# Minibinder variants against a Pseudoalteromonas antitoxin protein

The target is the antitoxin Xre/MbcA/ParS-like toxin-binding domain-containing protein from Pseudoalteromonas.

Target sequence: MHTDSDSISFTSTGFKTACNILSLWECSSEQAQRILKLSKTSYHKFNAAPETVKLNNEQLERISCLLNIHHALRCMFSNPENVRKFMKMKNHNDFFAGRSPLEVIEHGEFLELNEVAKRIDALQNNL

Starting binder sequence: MEEEILKALIKRKGNREGAVKYLEEVFKDAGIDDLDLENATEKELAEIMYVLFGVPYFFEKLKQ

Predicted structure:
């Protein structure tokens, strides 16, 4: 099965969507680069020419986490400003330890991004 | 793998139309409202499913 050319088309949509989500969370360009695990050059190239997007499996998994986090929060909050506020709100359970969800993920570690996605998803049932 | 993910979503949402509606809603929530998957092939849908459900946790949740 050959998906490279087709994957590039939907990968571009996934990348654009992830960048839009990060913008809605008010992430800086540098935070977005770390969260997506992209070099500065690749990040700007992909934004300027989305048809050139090529991502490895981990980068695709990072995008998957972002999409699932945002969708779960949108299911919980009808007001989009509350999604942004939730991502910036300090959380005192054991995992977050007084950090906001954004503070946990902004340094670009996949395991923390994955755990945040799982914990936020668990707050609601959107399937 | 991608085809298995798509079949699981179709089963969970009842039919292909339900699966498409869910996918479009996910992207619409993120501000992408010009995505039209109604005429996508099963291969194209499977590929976008991999972007969304390629992480094992979300794929396993879909199968529940």
């Amino acid at each position: 099965m050959h998906t490279d050319s087709d994957s590039i088309s939907f990968t571009s949509t996934g990348f654009k969507t992830a960048c839009n989500i990060l913008s809605l969370w008010e992430c800086s360009s540098e935070q977005a680069q770390r969260i997506l695990k992209l070099s500065k050059t690749s990040y700007h190239k992909f934004n300027a020419a989305p048809e050139t997007v090529k991502l490895n499996n981990e980068q695709l998994e990072r995008i998957s986490c972002l999409l699932n986090i945002h969708h779960a929060l949108r299911c919980m909050f009808s007001n989009p400003e509350n999604v942004r506020k939730f991502m910036k709100m300090k959380n005192h359970n054991d995992f977050f330890a007084g950090r906001s969800p954004l503070e946990v993920i902004e340094h670009g570690e996949f395991l923390e991004l994955n755990e945040v996605a799982k914990r936020i998803d668990a707050l609601q049932n959107n399937l | 793998m991608e085809e298995e993910i798509l079949k699981a979503l179709i089963k969970r949402k009842g039919n292909r139309e339900g699966a498409v509606k869910y996918l479009e809603e996910v992207f619409k929530d993120a501000g992408i409202d010009d995505l039209d998957l109604e005429n996508a092939t099963e291969k194209e849908l499977a590929e976008i499913m991999y972007v969304l459900f390629g992480v094992p946790y979300f794929f396993e949740k879909l199968k529940q």

All structures and outcomes described here are predicted by a model, and none comes from experiment.

## Helices 2 and 3 and the loop after helix 2

Step 1 makes the mutation E25H in helix 2 of the binder, where Glu25 rests against target His71. Predicted affinity is essentially unchanged, and the starting design remains the reference, the best design so far. The histidine only grazes His71, which suggests that close packing from this position contributes little.

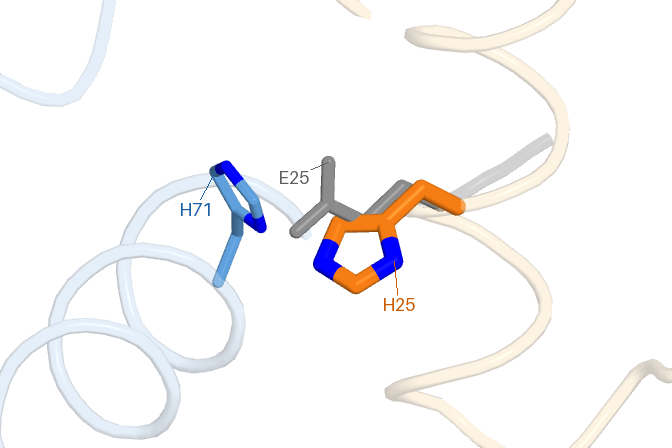
E25H beside target His71, with the old side chain gray, the new one orange and target residues blue, as in every close-up. The close-ups each come from a single predicted structure, whose polar contacts are dashed; the description keeps to bonds found in a majority of the models.

Step 2, L52F, moves to helix 3. Binder Leu52 lies against target Leu67, and its backbone hydrogen-bonds to target Ser64 and Asn68. Predicted affinity holds level, so leucine stays. The phenylalanine keeps these contacts and also presses on target Asn68 and His71, while binder Tyr22 gains a hydrogen bond to that histidine. There is apparently room for a larger residue, but little reward for nonpolar bulk alone.

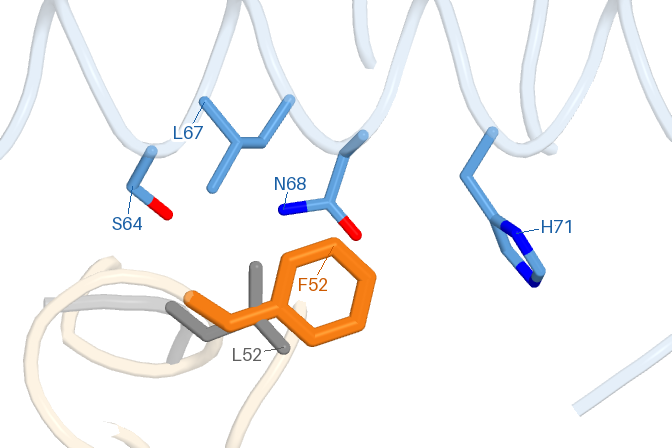
L52F among target Ser64, Leu67, Asn68 and His71.

In step 3, G31S alters the loop after helix 2, where binder Gly31 just brushes target Asn20. Predicted affinity decreases, and the glycine is retained. The variant has no reliable bound structure to inspect. Glycine can adopt backbone angles that strain other residues, often at the end of a helix, so serine may disturb this turn.

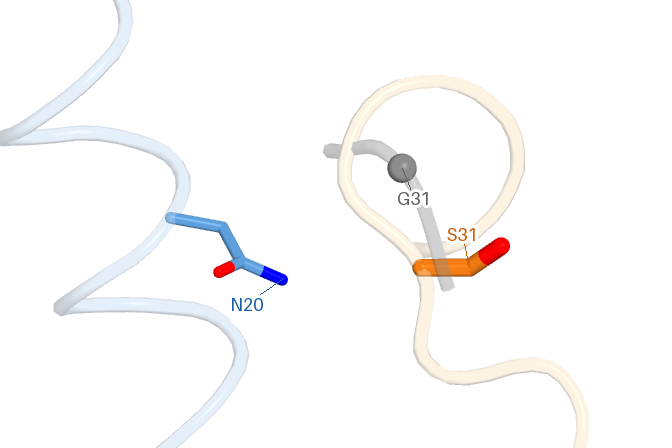
G31S next to target Asn20.

Step 4 enlarges an aromatic residue in helix 2 with F27W. Binder Phe27 contacts target Thr13, Thr17 and Leu67. Predicted affinity increases, and this variant becomes the reference. The tryptophan lies against target Phe10, Thr17 and Leu67 and hydrogen-bonds to Thr17. Nearby, binder Val51 takes over from Glu44 in touching target Phe10. An indole offers a broad nonpolar face together with an NH donor, which plausibly suits a patch that mixes hydrophobic side chains with a threonine hydroxyl.

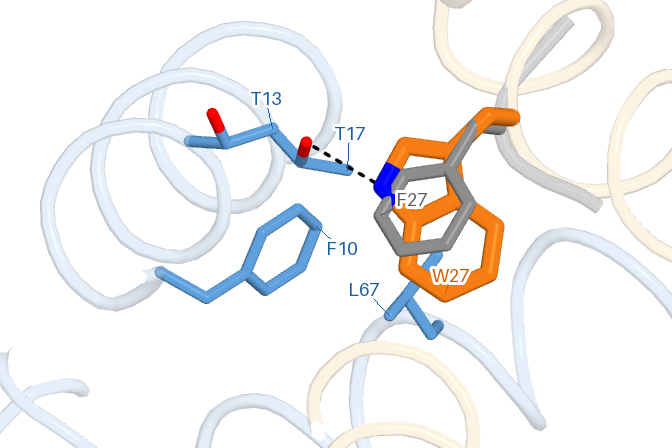
F27W with target Phe10, Thr13, Thr17 and Leu67.

Step 5 introduces E47L in helix 3, where binder Glu47 leans on target Phe10. The result is a decrease in predicted affinity, and the mutation is dropped. Leucine touches target Phe10 and Thr11, and other contacts shift: binder Glu44 replaces Val51 against target Phe10, binder Tyr50 meets target Leu60, and binder Arg12 leaves target Leu127. The binder may be settling less favorably, although no single contact clearly explains the result.

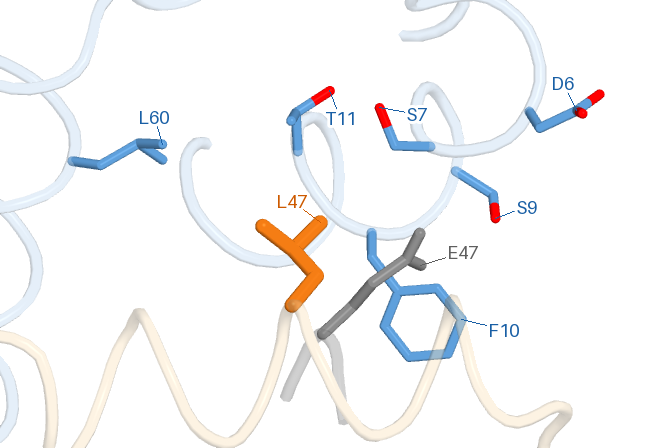
E47L near target Phe10, Thr11 and neighboring residues.

## The aromatic side chains of the binding face

Step 6, F58Y, adds a hydroxyl to a ring in helix 4. Binder Phe58 sits among target Asn68, Ala117 and Asp121. Predicted affinity decreases, so the reference keeps phenylalanine. The tyrosine still meets Asn68 and Asp121, but exchanges packing against Ala117 for a hydrogen bond to its backbone. That bond probably fails to repay the cost of taking the hydroxyl out of water and fitting it into the site.

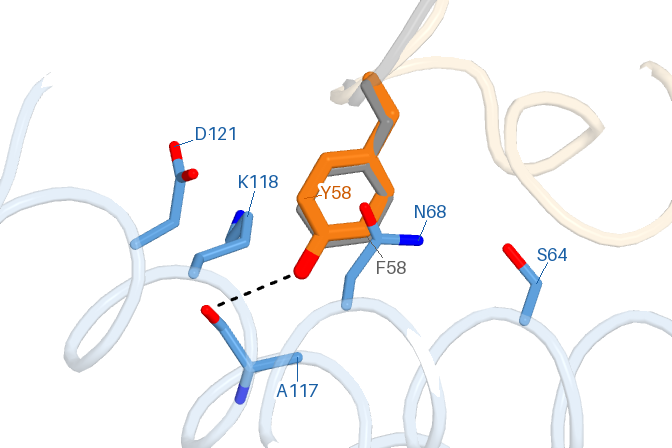
F58Y with target residues including Asn68, Ala117 and Asp121.

Step 7 applies W27N to the binder tryptophan that covers target Phe10, Thr17 and Leu67 and bonds to Thr17. Predicted affinity decreases sharply, and tryptophan stays. The model can no longer place the binder with confidence. Asparagine can also donate a hydrogen bond, but it is much shorter and more polar, so the reach and nonpolar surface of an aromatic ring seem to be the main requirement here.

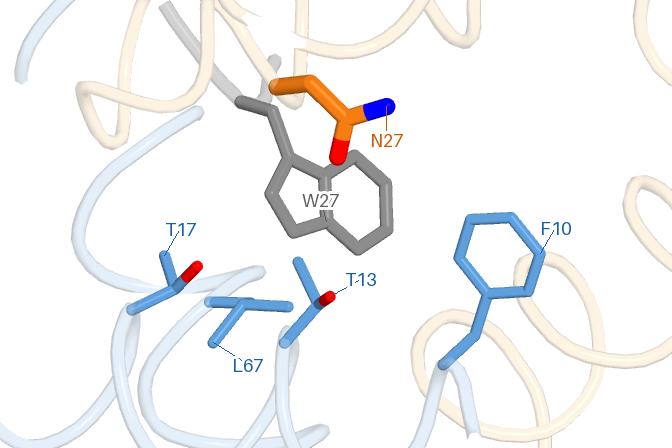
W27N facing target Phe10, Thr13, Thr17 and Leu67.

In step 8, Y22L replaces binder Tyr22, a helix 2 residue in contact with Leu127 at the end of the target chain. A large decrease in predicted affinity follows, and the reference is unchanged. No dependable binding arrangement emerges, which leaves the cause uncertain. The tyrosine may support the binder's own packing as well as the target's tail, in a way that a branched side chain without a hydroxyl cannot.

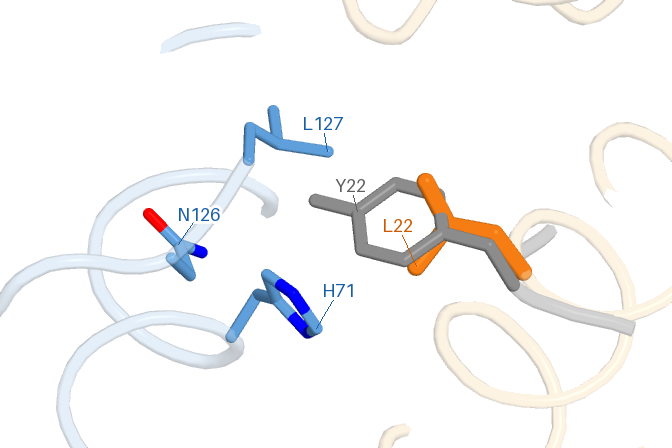
Y22L near target His71, Asn126 and Leu127.

Step 9 tests Y57R in helix 4. Binder Tyr57 lies along target Lys118 and Asp121 and hydrogen-bonds to the aspartate. Predicted affinity decreases steeply, so tyrosine is kept. The modelled complex is too uncertain to assign contacts. Although arginine could in principle pair with Asp121, it would also bring positive charge close to Lys118 and remove the ring's packing surface, and either effect could be responsible.

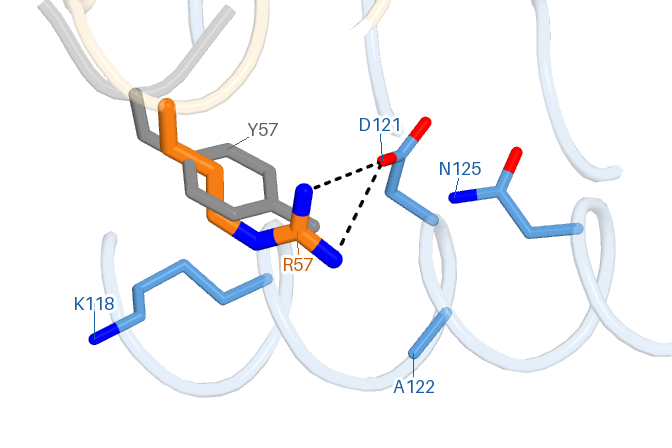
Y57R with target Lys118, Asp121, Ala122 and Asn125.

Step 10 makes F53M in helix 3, where binder Phe53 has only a glancing contact with target Ser64 in the reference. Predicted affinity decreases, and the mutation is set aside. Methionine reaches target Leu127, so lost interface contact does not explain the outcome. Perhaps the rigid ring braces neighboring binder residues better than a flexible chain does.

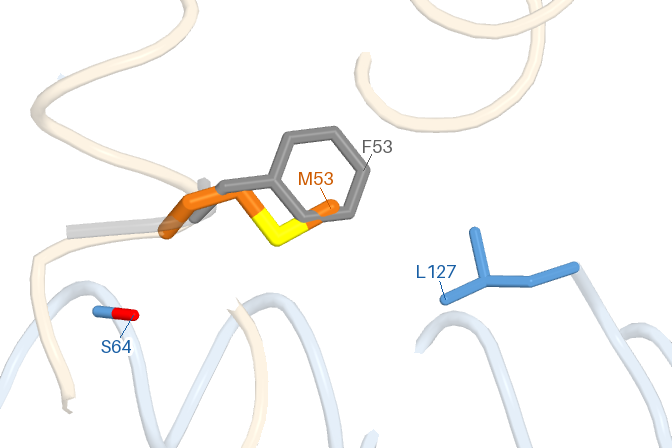
F53M alongside target Ser64 and Leu127.

## The target's tail and the surface around its Asn68

Step 11, K13E, reverses a charge in helix 1. Binder Lys13 skims target Asn126 and Leu127. There is no appreciable change in predicted affinity, and lysine remains. The glutamate makes no lasting contact with the target, and binder Arg12 and Tyr22 lose their hold on target Leu127. These particular contacts therefore look dispensable, which suggests that Tyr22 matters for more than its packing against the tail.

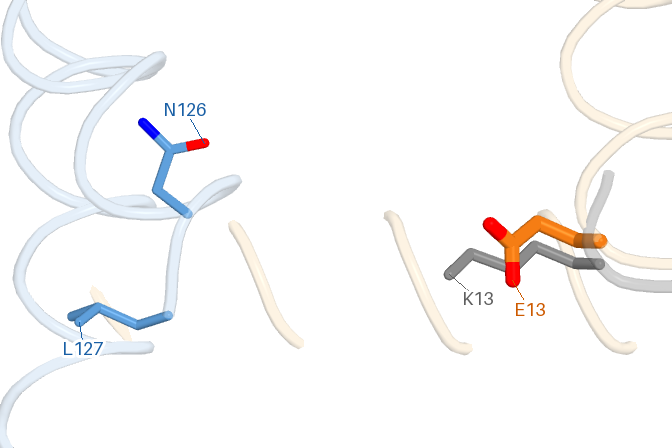
K13E near target Asn126 and Leu127.

Step 12 returns to helix 3 with L52K. Binder Leu52 still touches target Leu67 and bonds through its backbone to target Ser64 and Asn68. Predicted affinity increases greatly, and the reference now carries F27W/L52K.

The lysine runs along target Leu67, Asn68 and His71. It keeps the backbone bond to Asn68 and adds a side-chain hydrogen bond to the same residue, while the bond to Ser64 disappears. Binder Tyr22 and Lys61 gain hydrogen bonds to the target backbone at Leu127 and Asn126, respectively, whereas binder Arg12 and Asp29 lose theirs to target Leu127 and His71. Phenylalanine covered the same target residues in step 2 without benefit, albeit on an earlier reference. The likely advantage of lysine is thus a polar tip on a chain long enough to pack.

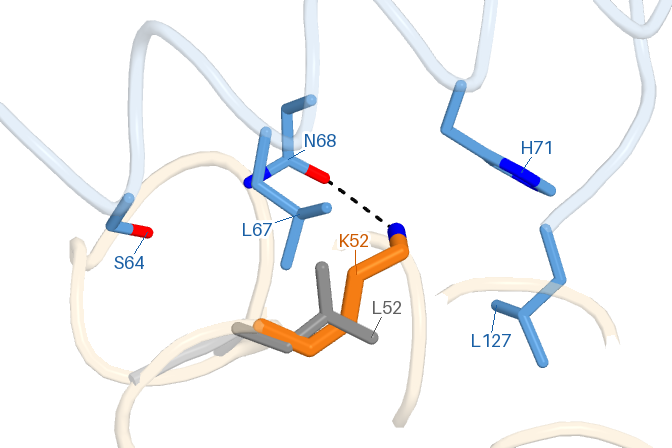
L52K with target Ser64, Leu67, Asn68, His71 and Leu127.

In step 13, M49A shortens binder Met49, a helix 3 residue with no persistent target contact. Predicted affinity increases, and Ala49 joins the reference. The alanine does not engage the target either, so the effect appears indirect. Binder Trp27 now reaches target Thr13, binder Glu44 meets target Ser7, and the backbone of binder Lys52 bonds to target Ser64, while binder Val26 leaves target His71. A smaller side chain may let helices 2 and 3 settle into a better fit.

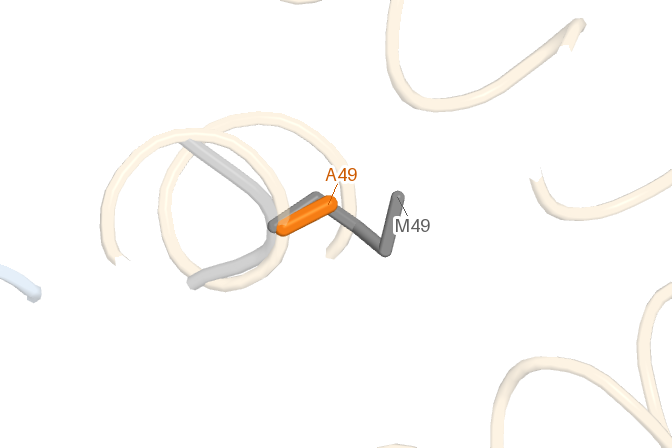
M49A in the binder, with no target residue close enough to be drawn.

## The loops and helix 4

Step 14 places V55N in the loop before helix 4, where binder Val55 touches target Glu61. Predicted affinity stays about the same, and valine is retained. The asparagine hydrogen-bonds to target Asn114, and binder Val26, Tyr50 and Pro56 pick up contacts with target His71, Leu60 and Glu61, respectively. However, binder Tyr57 releases target Asp121, and binder Val51 loses its backbone bond to target Ser64. The gains and losses appear to cancel.

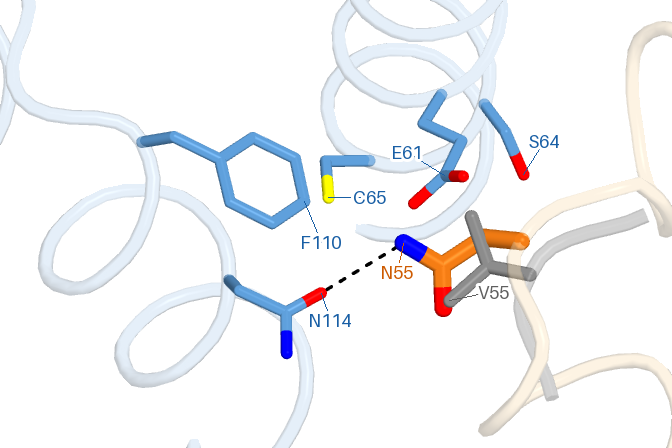
V55N among target Glu61, Ser64, Cys65, Phe110 and Asn114.

Step 15, F58L, revisits the binder ring that contacts target Asn68, Ala117 and Asp121. This mutation decreases predicted affinity and is not carried forward. Leucine retains only the contact with Asn68. Binder Tyr57 also loses its hydrogen bond to target Asp121, although binder Lys61 now touches target Leu127. Together with step 6, this suggests a site matched to phenylalanine, which leucine underfills and tyrosine makes too crowded or too polar.

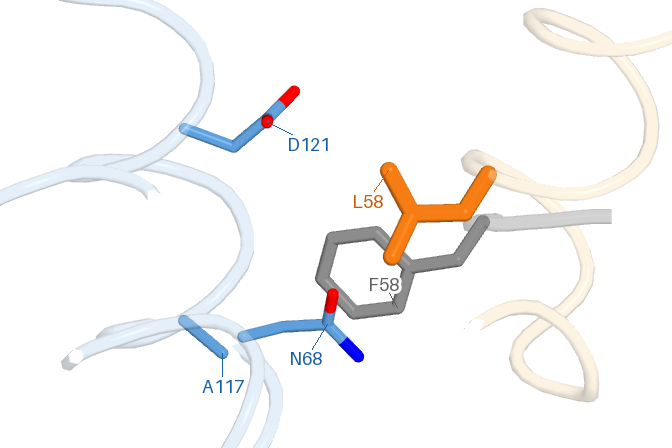
F58L beside target Asn68, Ala117 and Asp121.

Step 16 makes I32L in the loop after helix 2, where binder Ile32 rests on target Lys16 and Thr17. Predicted affinity is little changed, so isoleucine stays. Leucine keeps the Lys16 contact and trades Thr17 for target Thr13, which binder Leu35 now also reaches. This patch seems to accept either shape of aliphatic side chain.

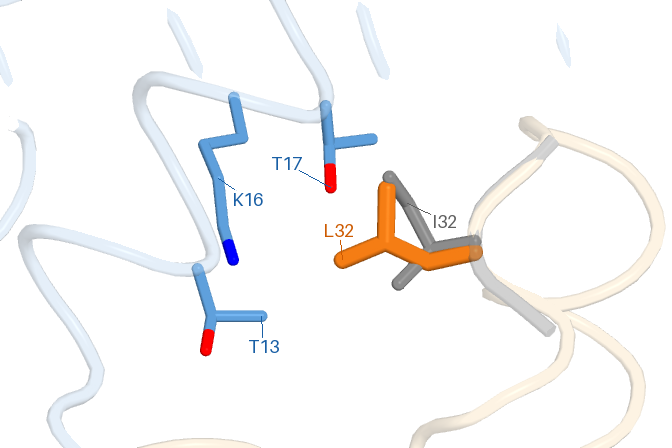
I32L with target Thr13, Lys16 and Thr17.

## The interface as a whole

The best design is the reference from step 13, F27W/M49A/L52K. Its predicted affinity is far higher than that of the starting design, and its interface is modelled with confidence.

Final binder sequence: MEEEILKALIKRKGNREGAVKYLEEVWKDAGIDDLDLENATEKELAEIAYVKFGVPYFFEKLKQ

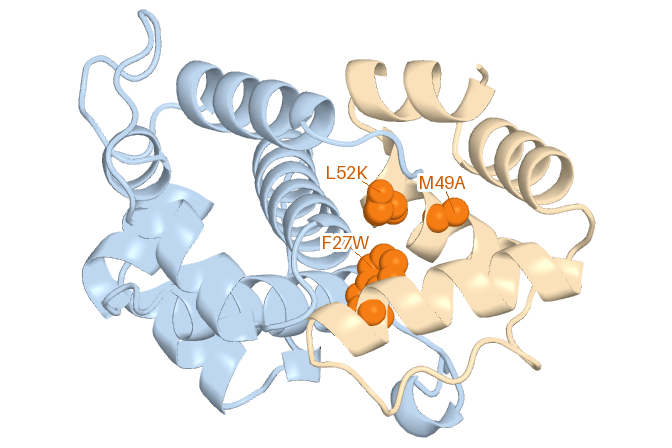
The final complex, with the target pale blue, the binder pale orange and the side chains of F27W/M49A/L52K as orange spheres.

The predictions favor side chains that combine packing with a well-placed polar group at two central binder positions. Position 27 does best with tryptophan, spanning target Thr13, Thr17 and Leu67 and bonding to Thr17. Position 52 does best with lysine, lying along target Leu67 and His71 and bonding to target Asn68. Away from direct contact, alanine is preferred to methionine at binder position 49.

Around this center, the predictions favor keeping the binder's aromatic residues: Tyr57 against target Lys118 and Asp121, Phe58 against target Asn68, Ala117 and Asp121, and Tyr22 and Phe53 beside target Leu127. Binder positions 13, 25, 32 and 55 tolerate the substitutions tried.

The changes most to avoid are the ring removals at binder positions 22, 27 and 57, which cost the most predicted affinity. Serine at 31, leucine at 47, methionine at 53, and tyrosine or leucine at 58 are also disfavored. An extra hydrogen bond or more hydrophobic surface is not enough by itself in these predictions, and seems to help only when the surrounding fit is preserved.